Changing a minibinder against a Virgibacillus spore coat protein

The target is a spore coat protein from Virgibacillus, possibly just one domain of it: MDCHKCKGGKKVHLSLKDDHNCVCDKVKKIVQAQRQVEFDCDSSCHQFIQQLKGDQHRVQHTTIPFMLYCESTCKPFIGSGYVQKKTRCSSDHYYQYIETPFFKAKDVDKKCCAKLELLLPDTDFCCEHHCCDPCTCSYKDNPIKRFLATGVCLTVDLNKFIGINCLAPNTPVDMGAY

The starting binder is: GRLYERLLRAIELIRDRIPWLYDLLRRQAERFRRGDEGALRFIAAMANYHLPSEESKDRFFRIVRASS

Folding the sequences together gives this model.
């Protein structure tokens, strides 16, 4: 519901962008930034030039992880899927079910259909029964230390979300290598 | 296990505050019970990220770390 004054001055721009979706716009910018980082990393000269400028202590991350909030529920969207894994002591494979609210955008088209990779949050948390040292189970130092890139992808319609929560840039670790 | 039981007790602290997280972490605890070691780290990371105060985090992890 717009008041008369709002229609007269400012709502015209919003009306001209009926397909405008702030989640989609943010995800498009995220994809562009991630691709720019990939392009810059293809040039070793670029890296050395940045070092000369005094950027040698900066970590250049590759990914902005984010959460999405469903239009109808105000709850985080939980992505799910299966990752094929090897049994530790054999060549047998099994499928492990995973769920996570964290994503990496791989691509977004003009209609705001996005390809998202599931990211698993990970930490160094360890407990006595399944870990080596009670001191390692510090609750104060159990933030998300890393994200695992799962290779499990979803295609979603970004127009179905009302919100996005971006996390600080990170460099996910390939789940297969971990 | 005793760790599994402690995880369930700790996760109960979340039920009323963040129901969607409670449901997710209960499913993760069941996966942990069935041998998915990564589920424990998932639970720890999510509790640390989403619990709103240091007091609530302290209560959660004290229950998980409690041993006899």
């Amino acid at each position: 519901m717009d008041c008369h004054k709002c229609k007269g001055g400012k709502k015209v721009h919003l009306s001209l962008k009926d397909d405008h979706n702030c989640v989609c716009d943010k995800v498009k910018k995220i994809v562009q930034a991630q691709r720019q980082v990939e392009f810059d990393c293809d040039s070793s000269c670029h890296q050395f030039i940045q070092q000369l400028k005094g950027d040698q202590h900066r970590v250049q991350h590759t990914t902005i992880p984010f959460m999405l909030y469903c239009e109808s529920t105000c709850k985080p969207f939980i992505g799910s899927g299966y990752v094929q894994k090897k049994t530790r002591c054999s060549s047998d494979h099994y499928y492990q079910y995973i769920e996570t609210p964290f994503f990496k955008a791989k691509d977004v088209d003009k209609k705001c259909c996005a390809k998202l990779e599931l990211l698993l949050p990970d930490t160094d948390f360890c407990c006595e029964h399944h870990c080596c040292d009670p001191c390692t189970c510090s609750y104060k130092d159990n933030p998300i230390k890393r994200f695992l890139a799962t290779g499990v992808c979803l295609t979603v319609d970004l127009n179905k979300f009302i919100g996005i929560n971006c996390l600080a840039p990170n460099t996910p670790v390939d789940m297969g290598a971990y | 296990g005793r760790l599994y039981e402690r995880l369930l007790r700790a996760i109960e602290l979340i039920r009323d505050r963040i129901p969607w997280l409670y449901d997710l972490l209960r499913r993760q605890a069941e996966r942990f019970r069935r041998g998915d070691e990564g589920a424990l780290r998932f639970i720890a990371a999510m509790a640390n990220y989403h619990l709103p105060s240091e007091e609530s985090k302290d209560r959660f992890f004290r229950i998980v770390r409690a041993s006899s």

All structures and shifts in binding described here are computed predictions, not experimental observations.

What happens when the binder gets alanine in place of Leu3, glutamine in place of Phe42 and glutamate in place of Asp58? The predicted loss is large, and the mutant has no reliable placement. Phe42 ordinarily lies against target Glu99, Thr100, Leu120 and Pro121, a partly greasy patch that may suit glutamine poorly. The other changes also alter contacts, with target Cys127 and Tyr139.

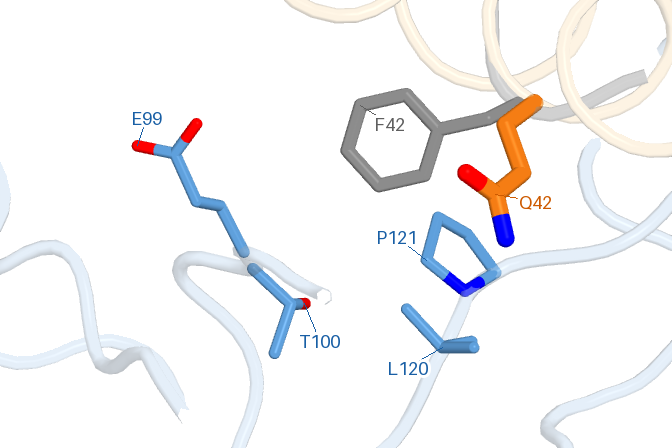
Glutamine in place of Phe42, overlaid on the starting pose near target Glu99, Leu120 and Pro121, with the old side chain gray, the new one orange and the target blue. These views use one predicted model apiece and draw its polar contacts as dashes; the text counts only contacts that most of the models share.

How about glutamate in place of Arg2, phenylalanine in place of His50 and asparagine in place of Ser67? Predicted affinity increases, and this mutant becomes the parent sequence. His50 touches target Met67, while phenylalanine also reaches target Phe102. A nonpolar ring between nonpolar neighbors is a plausible cause, though untested alone. The other new residues make no lasting contact.

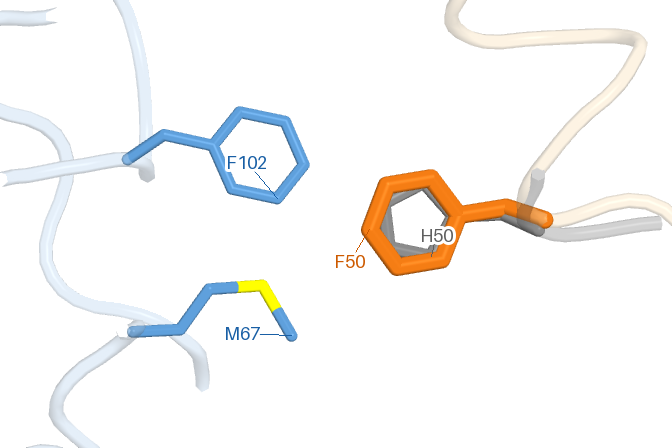
Phenylalanine in place of His50, beside target Met67 and Phe102.

What comes of leucine in place of Ile14, isoleucine in place of Leu24 and glycine in place of Asn48? This is a better predicted binder, so all three changes join the parent sequence. The contacts offer no clear reason. Position 14 stays off the interface, position 24 keeps target Ile78 and Glu99, and glycine gives up a hydrogen bond to the target's Tyr139 backbone. Elsewhere, the binder's Trp20 gains target Lys75 and its Tyr49 gains target Met67, but its Arg31 loses a salt bridge.

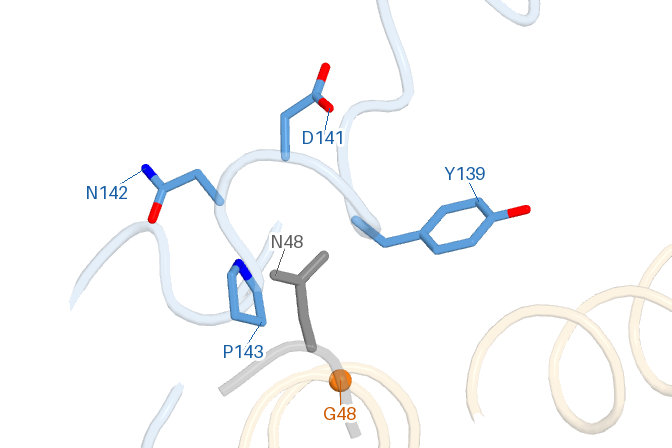
Glycine in place of Asn48, near target Tyr139 and Pro143.

What do serine in place of Arg31, lysine in place of Ala45 and tryptophan in place of Met46 do? Predicted affinity falls sharply, and no convincing complex emerges. In the parent sequence, Ala45 nestles against target Pro121, Asp122 and Thr123, with Met46 next door on target Pro101 and Pro121. Larger side chains may crowd this stretch, while serine may not reach Arg31's partner, target Gln96.

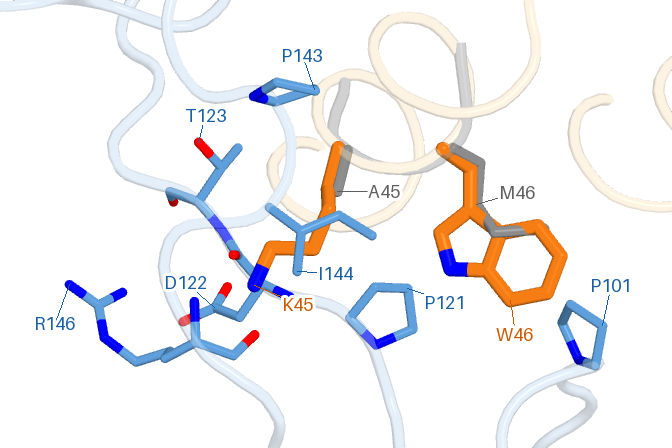
Lysine in place of Ala45 and tryptophan in place of Met46, overlaid on the parent pose near target Pro101, Pro121 and Thr123.

And aspartate in place of Leu3, phenylalanine in place of Arg41 and leucine in place of Phe61? The predicted effect is strongly negative, leaving the binding position uncertain. Phenylalanine cannot reproduce Arg41's salt bridge to target Asp122. The mutant also puts a charge where Leu3 meets target Cys127, and removes a ring from target Phe125 and Tyr139. Any of these could matter.

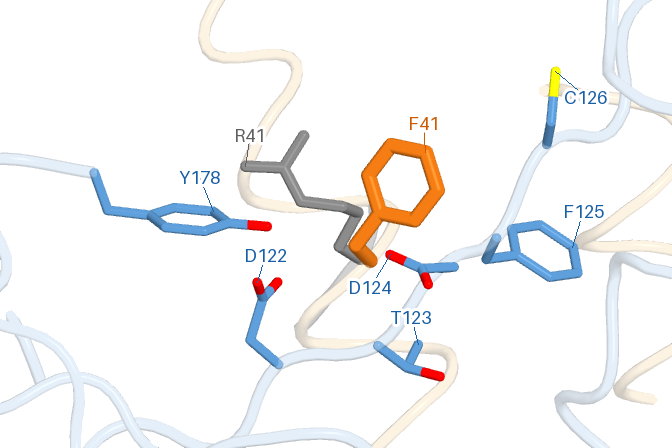
Phenylalanine in place of Arg41, overlaid on the parent pose near target Asp122 and Phe125.

How does the binder fare with glycine in place of Arg6, leucine in place of Ala45 and tryptophan in place of Tyr49? It is a much poorer predicted binder. Arg6 only grazes the target to begin with. Leucine adds target Ile144, but tryptophan lacks tyrosine's contacts with target Met67 and Pro143. The binder shifts, and its Leu40 leaves target Phe125, suggesting that the extra bulk unseats the third helix.

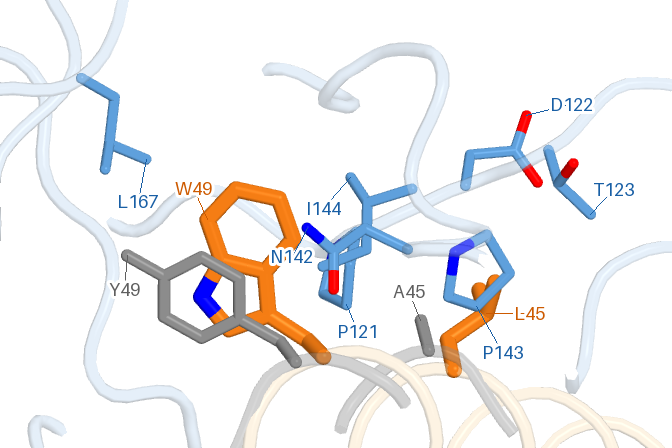
Tryptophan in place of Tyr49 and leucine in place of Ala45, near target Pro121, Ile144 and Leu167.

What follows from alanine in place of Ile24, asparagine in place of Ala45 and methionine in place of Phe50? A large predicted loss follows, with no trustworthy pose. Alanine offers target Ile78 less surface, asparagine may crowd the spot beside target Pro121, and methionine removes the ring resting on target Met67, Pro101 and Phe102.

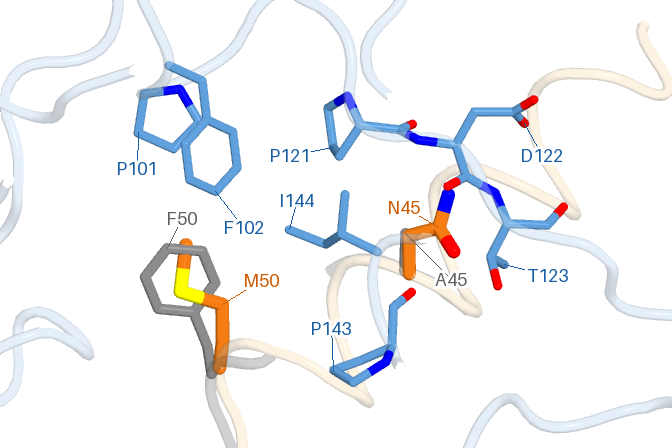
Methionine in place of Phe50 and asparagine in place of Ala45, overlaid on the parent pose near target Phe102 and Pro121.

What about leucine in place of Ile24, serine in place of Ala45 and phenylalanine in place of Tyr49? Predicted affinity is essentially unchanged, and the parent sequence stays. Leucine keeps isoleucine's partners. Serine, still small, hydrogen bonds to the target backbone at Asp122, Thr123 and Pro143. Phenylalanine holds target Phe102, Pro143 and Ile144 but loses Met67 and Leu167. Each change may be harmless, or their effects may cancel.

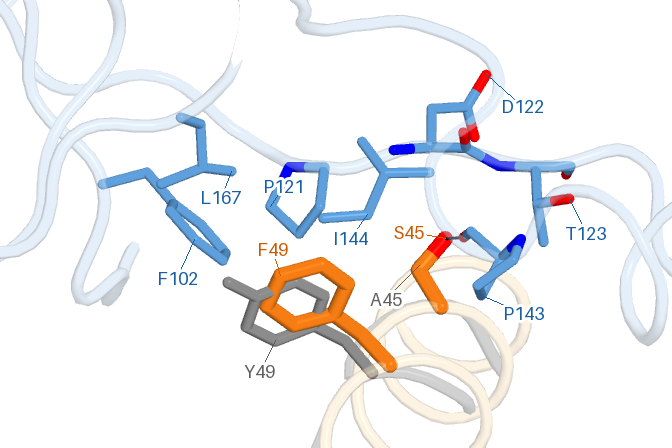
Phenylalanine in place of Tyr49 and serine in place of Ala45, near target Phe102, Asp122 and Pro143.

Where do serine in place of Arg31, tyrosine in place of Phe50 and leucine in place of Phe61 lead? Predicted affinity is far lower, and each position loses some contact. Serine only brushes target Gln96, and leucine keeps target Phe125 but not Tyr139. Tyrosine loses target Phe102 and merely skims Met67 and Pro101, perhaps because its hydroxyl fits badly in this nonpolar site.

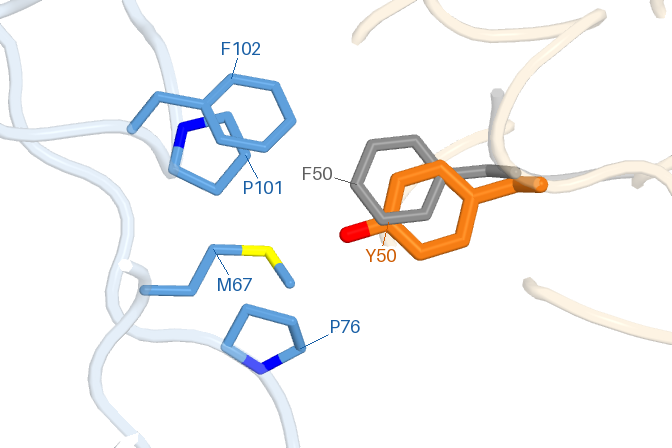
Tyrosine in place of Phe50, near target Met67, Pro101 and Phe102.

What is the effect of isoleucine in place of Arg27, methionine in place of Leu40 and lysine in place of Leu51? The mutant shows a large predicted loss and cannot be placed with confidence. Isoleucine has no charge to sustain Arg27's salt bridge with target Glu99, a likely cost. Methionine may also sit differently on target Phe125, whereas Leu51 has no regular partner to lose.

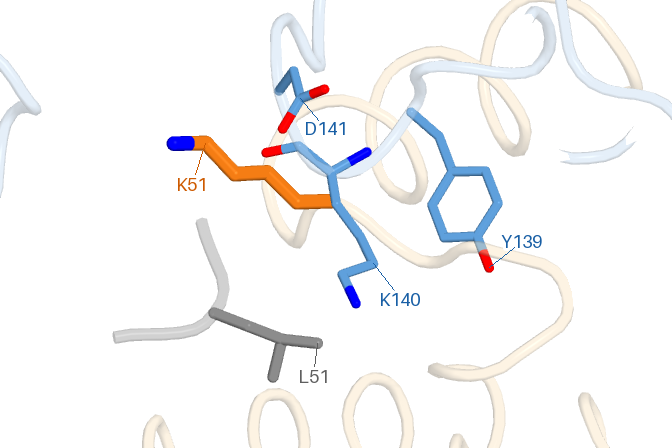
Lysine in place of Leu51, overlaid on the parent pose near target Tyr139, Lys140 and Asp141.

Suppose the binder has phenylalanine in place of Trp20, lysine in place of Ile24 and threonine in place of Ala66? Predicted affinity decreases steeply, without a settled pose. Trp20 spans target Lys75, Pro76 and Ile78, which a smaller ring may cover less well. Lysine could pair with target Glu99, but also brings charge up to the greasy Ile78. Ala66 makes no steady contact.

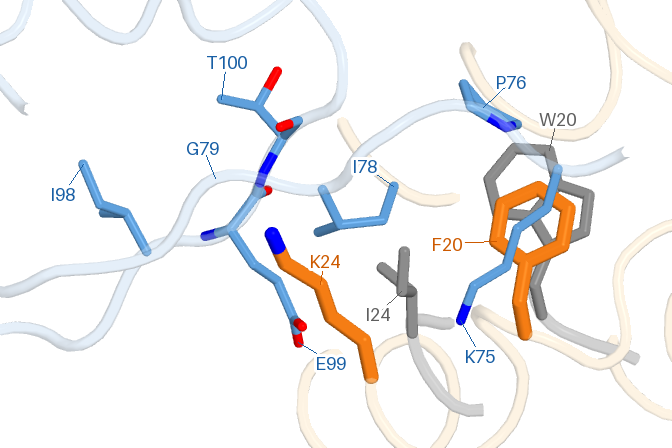
Phenylalanine in place of Trp20 and lysine in place of Ile24, overlaid on the parent pose near target Pro76, Ile78 and Glu99.

How do lysine in place of Arg6, phenylalanine in place of Arg27 and glutamate in place of Arg65 turn out? The predicted effect is heavily negative, and the complex is ill defined. Position 6 keeps its charge, but position 27 again loses the means to pair with target Glu99. In the parent sequence, Arg65 lies on target Tyr139 and hydrogen bonds to the target's Cys126 backbone, a role glutamate probably cannot fill.

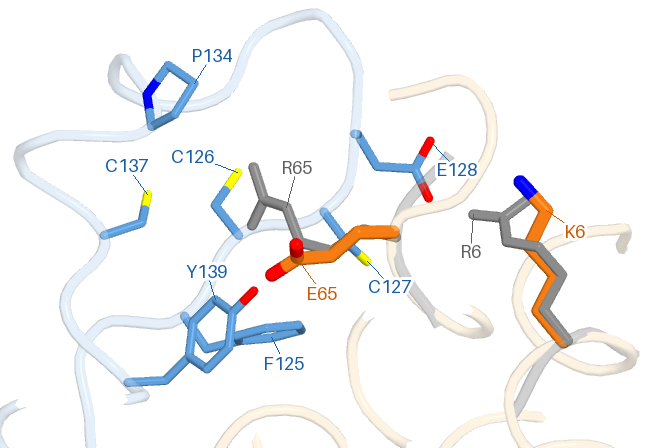
Glutamate in place of Arg65 and lysine in place of Arg6, overlaid on the parent pose near target Cys126, Glu128 and Tyr139.

What happens with methionine in place of Trp20, leucine in place of Arg41 and methionine in place of Phe50? This is a far poorer predicted binder, with no dependable placement. Flexible chains replace the rings on target Pro76 and Phe102, and leucine cannot pair with target Asp122. Being hydrophobic may not be enough at these sites.

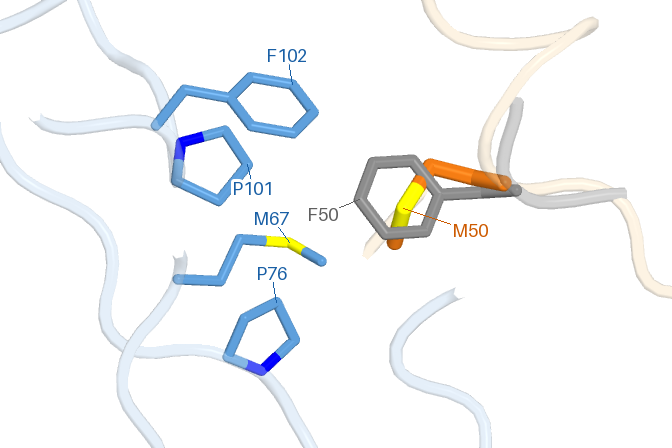
Methionine in place of Phe50, overlaid on the parent pose near target Met67 and Phe102.

How about tryptophan in place of Asp36, glutamine in place of Phe50 and glycine in place of Arg65? Predicted affinity is much lower, and the pose is unresolved. The mutant drops the side chains that hydrogen bond to target Gln96 and Cys126, and sets a polar amide by target Met67 and Phe102. Their separate costs are unknown.

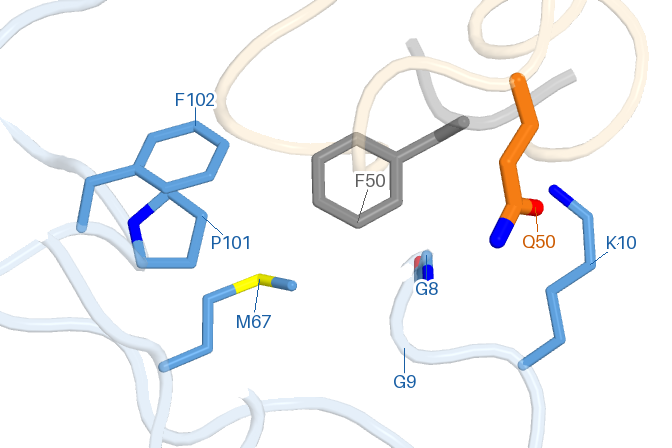
Glutamine in place of Phe50, overlaid on the parent pose near target Met67, Pro101 and Phe102.

What do phenylalanine in place of Trp20, lysine in place of Ile24 and leucine in place of Arg41 give together? They give a large predicted loss and no credible complex. The first two already appear in a mutant with much lower predicted affinity, which points to the patch around target Ile78. That leaves the cost of losing Arg41's bridge to target Asp122 unclear.

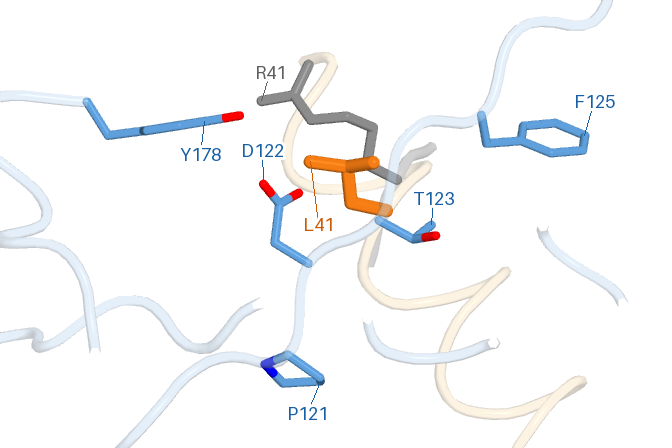
Leucine in place of Arg41, overlaid on the parent pose near target Asp122 and Phe125.

The best design overall carries Glu2, Leu14, Ile24, Gly48, Phe50 and Asn67. It has a confidently modelled interface and far higher predicted affinity than the starting binder: GELYERLLRAIELLRDRIPWLYDILRRQAERFRRGDEGALRFIAAMAGYFLPSEESKDRFFRIVRANS

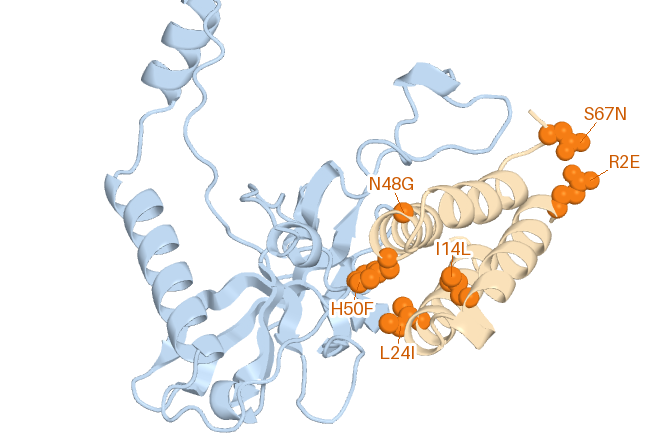
The final complex, with the target pale blue, the binder pale orange and the changed side chains as orange spheres.

Since the changes come in groups, advice on single positions is inference. The predictions favor a third helix that fits closely against the target's nonpolar surface. That means Phe42 on target Leu120 and Pro121, Met46 on target Pro101 and Pro121, and a small alanine or serine at position 45. Tyrosine or phenylalanine suits position 49, against target Phe102 and Ile144, and phenylalanine suits position 50, against target Met67 and Phe102.

To either side, they favor Trp20 and isoleucine or leucine at position 24 over target Ile78, with the binder's Leu40 and Phe61 on target Phe125. Arg27 and Arg41 supply positive charges for target Glu99 and Asp122, while Asp36 and Arg65 add hydrogen bonds. The predictions argue against anything larger than serine at position 45, polar or flexible replacements for the interface rings, alanine or lysine at position 24, and trading the salt-bridging arginines for hydrophobic residues.